Pal, the peptidoglycan-associated lipoprotein, helps tie the bacterial outer membrane to the cell wall. The target here was a Pal sequence from Thermodesulfobacteriota, possibly a single domain of the protein, and the site was one of its helices together with the neighbouring loops.

The target sequence: MQSTPAPEPRSLTESEIREQQRKQVQREVGNMIFFAFNSYELTPESRNILSTKADSLKKYSLFNLVIEGHCDERGTSEYNLALGERRAKASQQFLNHLGVAGERLTVVSCGKERPQDTGHSEAAWSKNRRDEFKIQN

The starting design, a 74-residue minibinder: GMSPSEQEELLFDLVQRLSEAREEGNKERVEELKEEIIENAPEEEKEVIRKLLSNPDFDLQELVEIIDEYFANQ

In silico complex, binder last:
């Protein structure tokens, strides 16, 4: 019985290499940061998390970041849209201060429209007061 | 004196209350909150904010942006 020859090693295409890098960068920047009620102030923990994201974004200069600001249910939809924008802008400004070019950073507010937890307690609300981070080509 | 960060925090608390009062239809409270916002606004922004708030259908996002841009430059 004749065995087949081992397949030739195949190098990754440029597209495949970029997709591997995109997944890697998404894992490095994807953890969320959280906010106190009615605040867009970055806590020390949030600044540490953002600093790690800045390092990754500077290392992988071809990728852009979408920053989504989110709120808990309290307050009007109109006010929370504005608060979410301020939360996303706070992250954008901090990353820019750390050397990530502004044109790589897009801010979006979701207000209170996309809760992570629909409960009506501080435990749920604390999960909703957040920024999310998504890599975009 | 109130520090700039304390002033900013107060103003956004008032804006949140204004938005709630308007949604509830509490017209007397809306006018009280407009006056409190103008009173506590930076002097440089009082007239712009007064003009904006004189429109009963004022844009809350625009109010927030005026306040945010002022304190971002402090």

The binder faced the site with its first and fourth helices. A script chose the mutations, and each design was built on the current lead, meaning the best design so far. Nothing was measured in the lab: all structures and outcomes came from a structure prediction model.

The first design was Asp68→Tyr. On the binder's fourth helix, Asp68 lay against Pal's Arg86 and formed a salt bridge with it. The predicted interaction with Pal suffered. The model could not place the variant with confidence, and a likely cause was that a bulky, neutral ring could not replace the charge pairing.

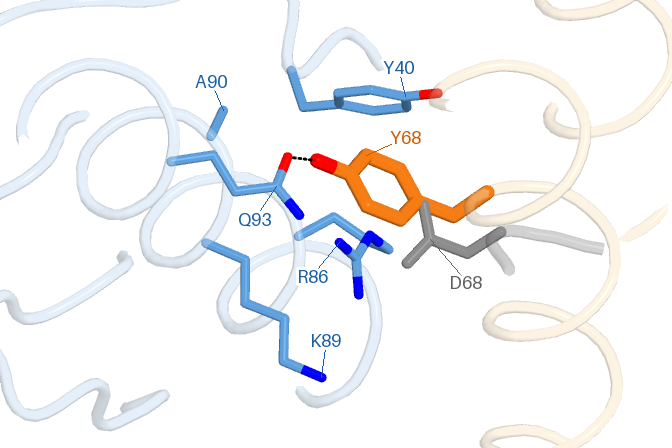
Asp68→Tyr near Pal's Tyr40 and Arg86, with the old side chain in gray, the new one in orange and target residues in blue. Each close-up shows one of several predicted models, with close polar atoms joined by dashes; only those that persist from model to model count as bonds in the text.

Gln16→Val/Arg22→Met changed the first helix, where Gln16 rested on Pal's Tyr79 and Arg22 made a salt bridge with Pal's Glu78. These mutations severely compromised predicted affinity, and no reliable pose emerged. Valine has a short reach and is a poor helix former, while methionine has no charge to offer Glu78. Either could have been responsible.

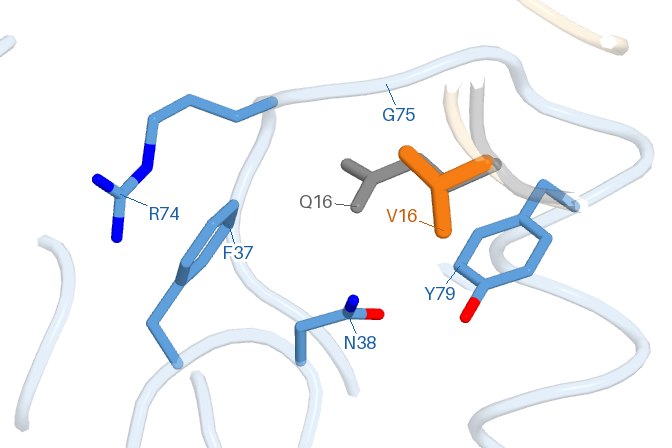
Gln16→Val near Pal's Phe37, Asn38 and Tyr79, with the variant laid onto the earlier design's pose.

Glu23→Leu/Asp68→Lys altered a first-helix residue that touched Pal's Thr76, along with the partner of Arg86. The outcome was a large loss of predicted binding, with the binder's placement left uncertain. Lysine would put a positive charge beside a positive arginine, though this design alone could not separate that effect from the leucine's.

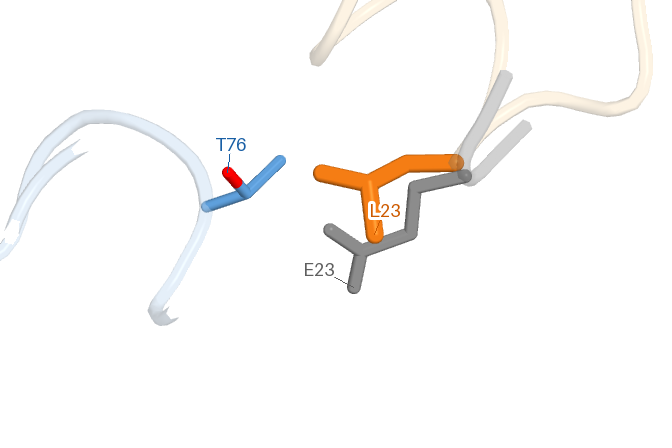
Glu23→Leu beside Pal's Thr76, with the variant laid onto the earlier design's pose.

Glu20→Asp shortened another first-helix side chain in contact with Pal's Thr76. According to the prediction, the variant bound far worse than the current lead, still the starting design. It had no dependable pose. Aspartate keeps the charge but reaches less far and suits a helix less well, which may have mattered.

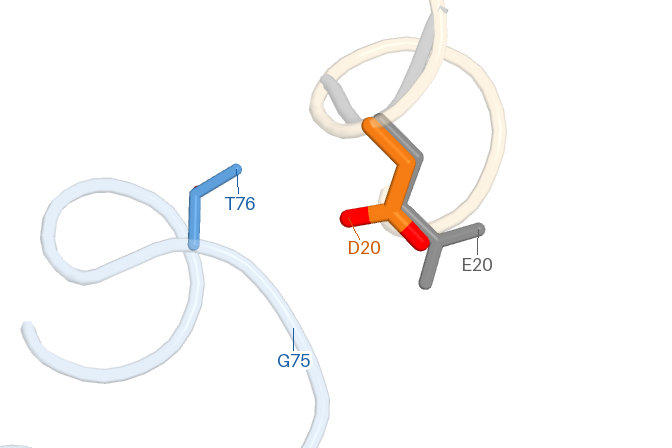
Glu20→Asp beside Pal's Gly75 and Thr76.

Glu8→Tyr replaced a residue near the beginning of the first helix that hydrogen-bonded to Pal's Tyr40. The modelled interaction suffered badly, and the model settled on no convincing arrangement. A carboxylate is a good acceptor for a tyrosine hydroxyl, and a large ring probably could not reproduce that geometry.

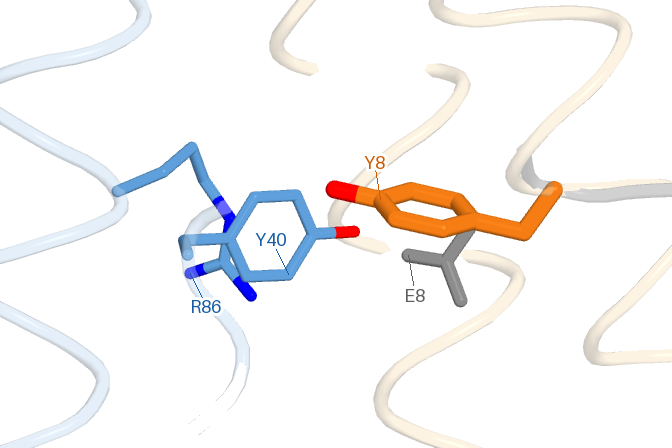
Glu8→Tyr near Pal's Tyr40 and Arg86, with the variant laid onto the earlier design's pose.

Glu20→Tyr returned to the glutamate beside Pal's Thr76. The mutation sharply compromised predicted affinity and again left the pose in doubt. With both a shorter acid and a larger aromatic faring poorly, glutamate's combination of length and flexibility seemed to suit this spot, although its modest contact did not explain such large losses.

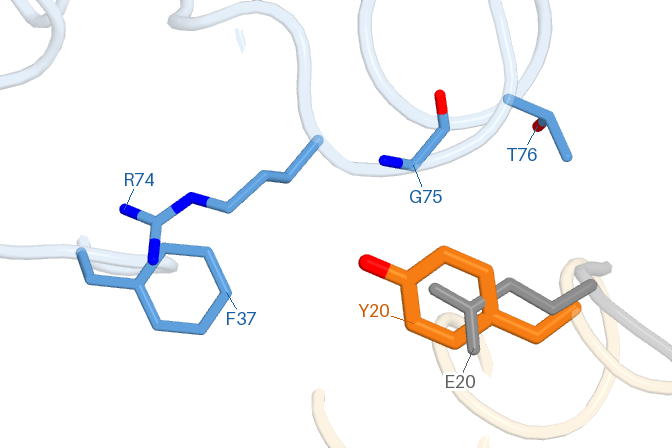
Glu20→Tyr near Pal's Arg74, Gly75 and Thr76.

Asp68→Lys, on its own, reversed the charge of the residue paired with Pal's Arg86. The result was a steep loss of predicted binding, with no trustworthy pose. Repulsion in place of attraction was the natural reading. Lysine alone was therefore enough to account for the earlier double mutant, leaving the effect of Leu23 unknown.

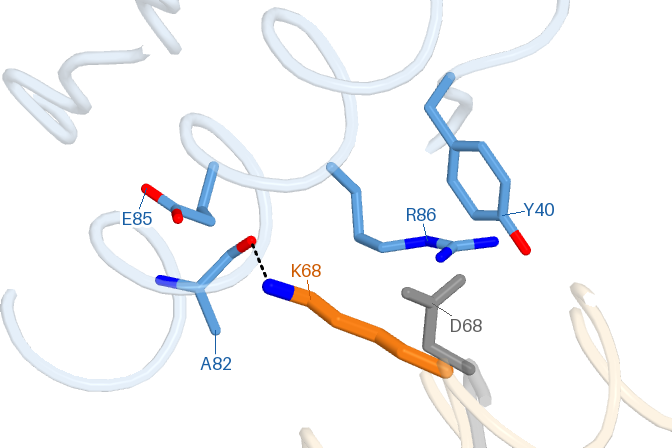
Asp68→Lys near Pal's Tyr40, Glu85 and Arg86.

Phe12→Met changed a first-helix residue whose contact with Pal was a backbone hydrogen bond to Tyr79. The variant was predicted to bind better than the current lead, and took its place. Met12 nestled against Pal's Tyr40 and Tyr79, and the binder's Asp68 now touched Tyr40 too. A flexible methionine plausibly fitted between the tyrosines more easily than a rigid ring.

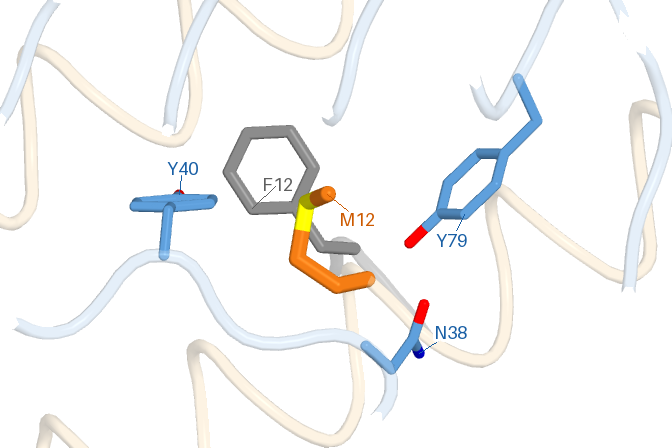
Phe12→Met among Pal's Asn38, Tyr40 and Tyr79.

On that Met12 background, Glu65→Asp shortened a fourth-helix residue that only grazed Pal's Arg86 and Lys89. The computed interaction suffered greatly. Asp65 made no consistent contact with the target. Losing so faint a touch hardly explained the drop, though a weaker helix or a more distant negative charge might have contributed.

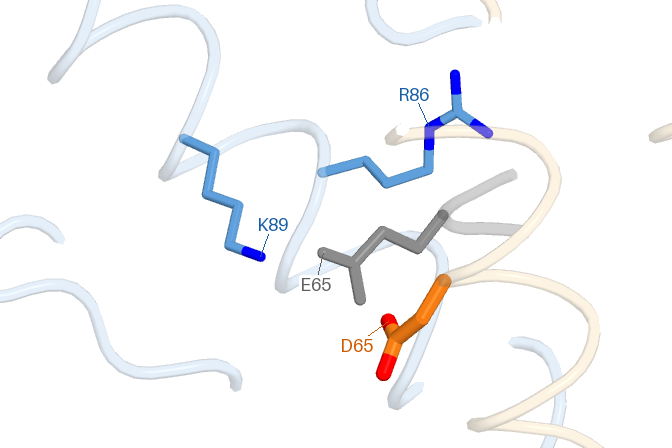
Glu65→Asp near Pal's Arg86 and Lys89.

Asp68→Glu lengthened the acid that now touched Pal's Tyr40 as well as pairing with Arg86. The mutation heavily compromised predicted affinity. Glu68 kept the salt bridge and its packing on Arg86 but lost Tyr40. Taken with the tyrosine and lysine results, this suggested that the position needed aspartate's compact shape as well as its charge.

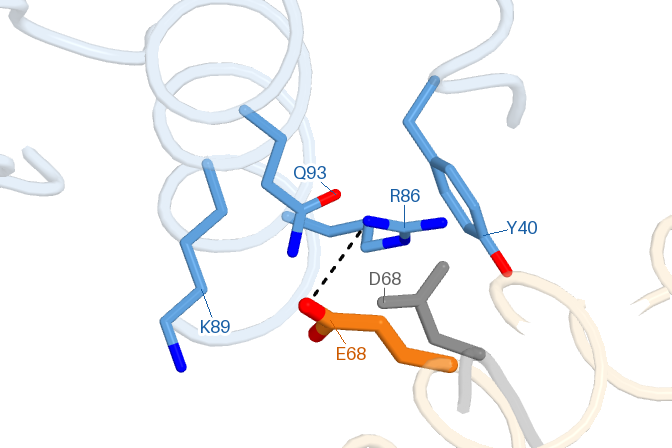
Asp68→Glu near Pal's Tyr40, Arg86 and Lys89.

Val64→Leu enlarged a fourth-helix residue that sat on Pal's Ala82 and Arg86. The outcome was a gain in predicted binding, and this design became the current lead. Leu64 kept both contacts and also reached Tyr79, probably filling the space along Pal's helix more completely. Elsewhere, Met12 stopped packing on Tyr79, and the binder's Asp59 no longer sat close to Pal's Glu78, which may have eased some repulsion.

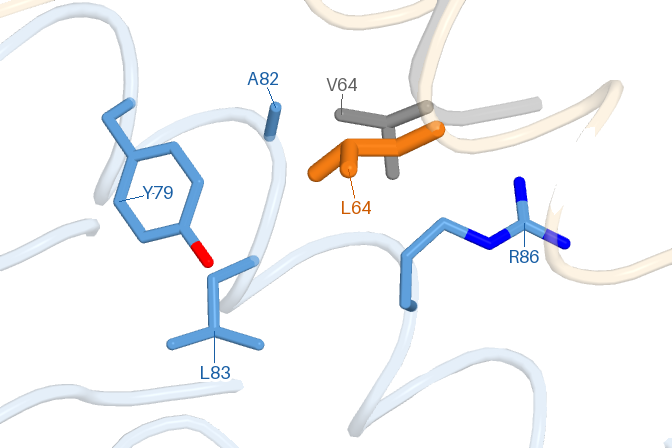
Val64→Leu against Pal's Tyr79, Ala82 and Arg86.

With Met12 and Leu64 in place, Leu60→Asp changed a fourth-helix residue lying against Pal's Glu78 and Tyr79. By the prediction, the variant bound much worse than the current lead. It could not be docked with any certainty. Aspartate presumably removed a hydrophobic contact with the tyrosine while bringing a negative charge up to the glutamate.

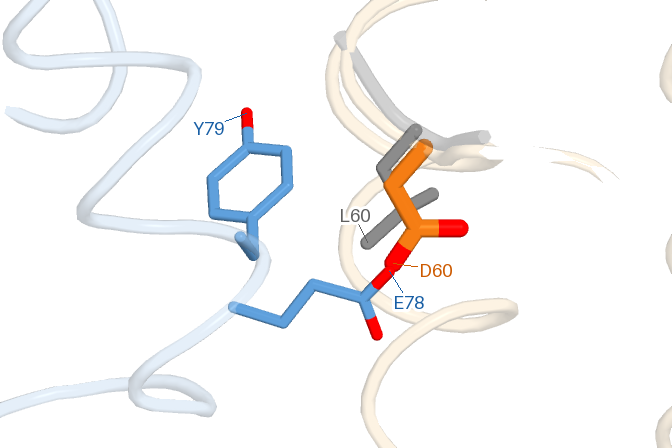
Leu60→Asp near Pal's Glu78 and Tyr79, with the variant laid onto the earlier design's pose.

Ser19→Tyr replaced a small first-helix residue that hydrogen-bonded to Pal's Thr76. The predicted interaction suffered severely, and no credible pose was found. Tyrosine also has a hydroxyl, but carries it much farther from the backbone, and there was probably too little room for the ring.

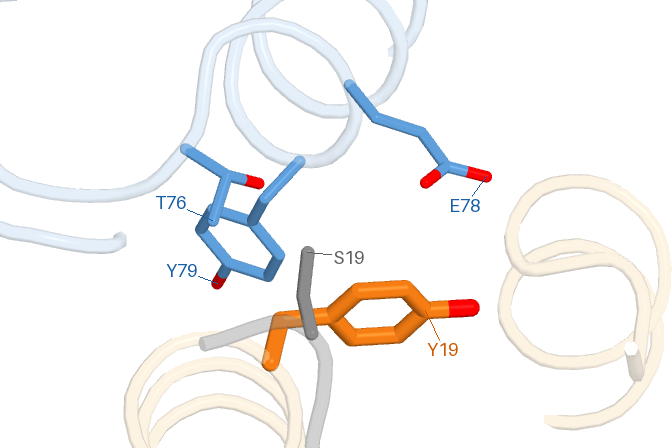
Ser19→Tyr near Pal's Thr76, Glu78 and Tyr79.

Glu9→Gln/Gln16→Phe combined two first-helix mutations. Glu9 had no regular contact with the target, while Gln16 leaned on Pal's Tyr79. The pair boosted predicted affinity by a wide margin, and both were carried into the new lead. Gln9 hydrogen-bonded to the backbone of Pal's Asn38, and Phe16 lay among Phe37, Asn38, Arg74, Gly75 and Tyr79. The binder's Asp13 and the backbone of Met12 also gained hydrogen bonds to Asn38, and Ser19 now touched Tyr79.

The ring seemed to fill a hollow between Pal's loops that a valine would have been too small to span, while glutamine offered a hydrogen-bond donor that glutamate lacks. Neither mutation was tried alone, so the credit belonged to the pair.

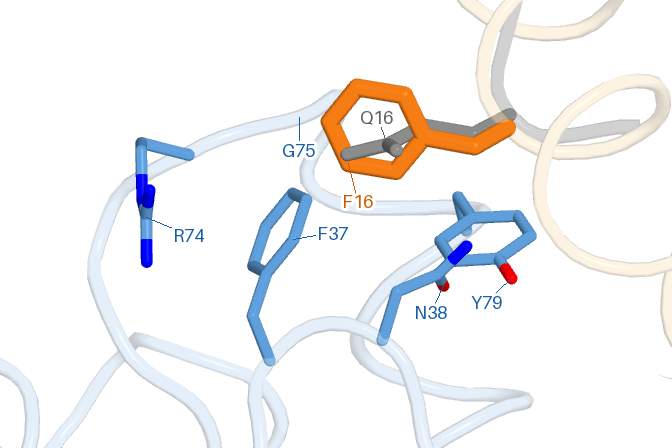
Gln16→Phe among Pal's Phe37, Asn38, Arg74, Gly75 and Tyr79.

Glu23→Met/Leu60→Ile changed the binder residues that touched Pal's Thr76 and its Glu78 and Tyr79, respectively. There was no real change in predicted binding, and the current lead stayed. Met23 and Ile60 made the same contacts as their predecessors. Isoleucine, unlike aspartate, preserved the hydrophobic character of position 60, which probably explained why it was tolerated.

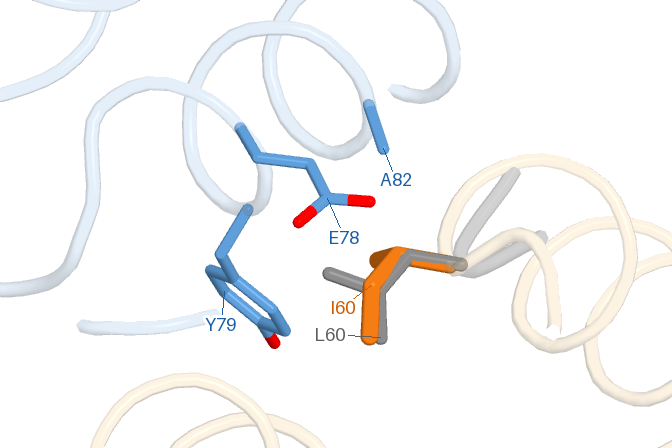
Leu60→Ile near Pal's Glu78, Tyr79 and Ala82.

Ser19→His replaced the serine that now both hydrogen-bonded to Pal's Thr76 and touched Tyr79. The model had this variant binding far worse than the current lead. His19 still met Tyr79, but the bond to Thr76 was gone, and the binder's Leu64 lost its own contact with Tyr79. As with tyrosine, a ring seemed too bulky here and may have nudged the binder out of position.

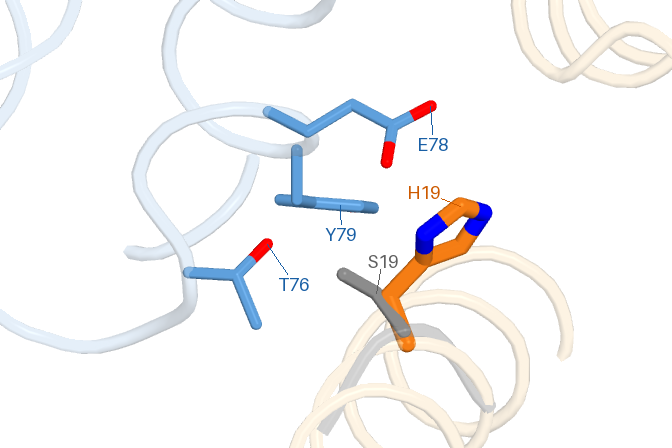
Ser19→His near Pal's Thr76, Glu78 and Tyr79.

Glu23→Gln removed the charge from a binder residue resting on Pal's Thr76. The predicted interaction was essentially unaffected, and the mutation was not kept. Gln23 made the same contact, as methionine had, suggesting that a long side chain could do this job without being charged.

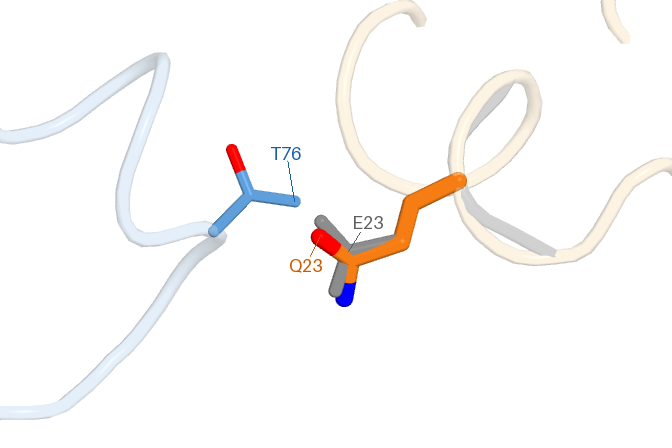
Glu23→Gln beside Pal's Thr76.

The best design overall carried Glu9→Gln/Phe12→Met/Gln16→Phe/Val64→Leu. It was predicted to bind far better than the starting design, and its interface was modelled with confidence.

Its sequence: GMSPSEQEQLLMDLVFRLSEAREEGNKERVEELKEEIIENAPEEEKEVIRKLLSNPDFDLQELLEIIDEYFANQ

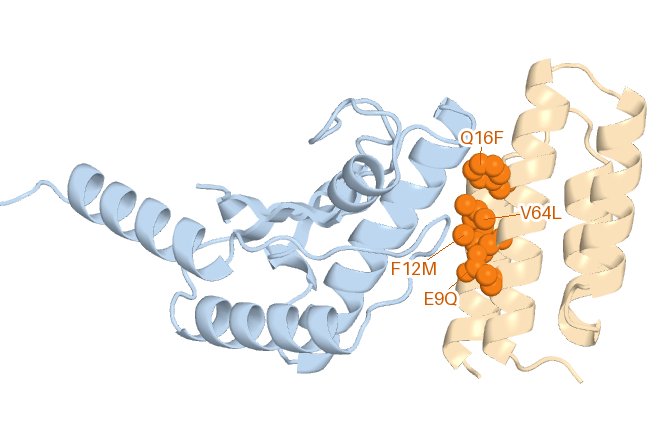
The final complex, with Pal in pale blue, the binder in pale orange and the side chains that differ from the start as orange spheres.

The predictions favored a binder that surrounds Pal's Tyr79 with well-fitted hydrophobic side chains: Val15 and Phe16 from the first helix, and leucine or isoleucine at 60 and leucine at 64 from the fourth. They also favored a flexible methionine at 12 against Pal's Tyr40. The large predicted gain came when Phe16 and Gln9 together brought Pal's Asn38 loop into closer contact, with the binder's Asp13 adding a hydrogen bond.

Around that core, the model preferred polar residues of the right size: Glu8 for Pal's Tyr40, a small Ser19 for Thr76, and Asp68 for Arg86. Arg22 paired with Pal's Glu78, though it was never changed alone, and position 23 tolerated long neutral side chains. The changes to avoid, by these predictions, were rings at 8, 19, 20 or 68, an acid at 60 and a positive charge at 68. Even swaps between aspartate and glutamate at 20, 65 and 68 were predicted to be costly, so keeping a charge was no substitute for keeping the side chain's shape.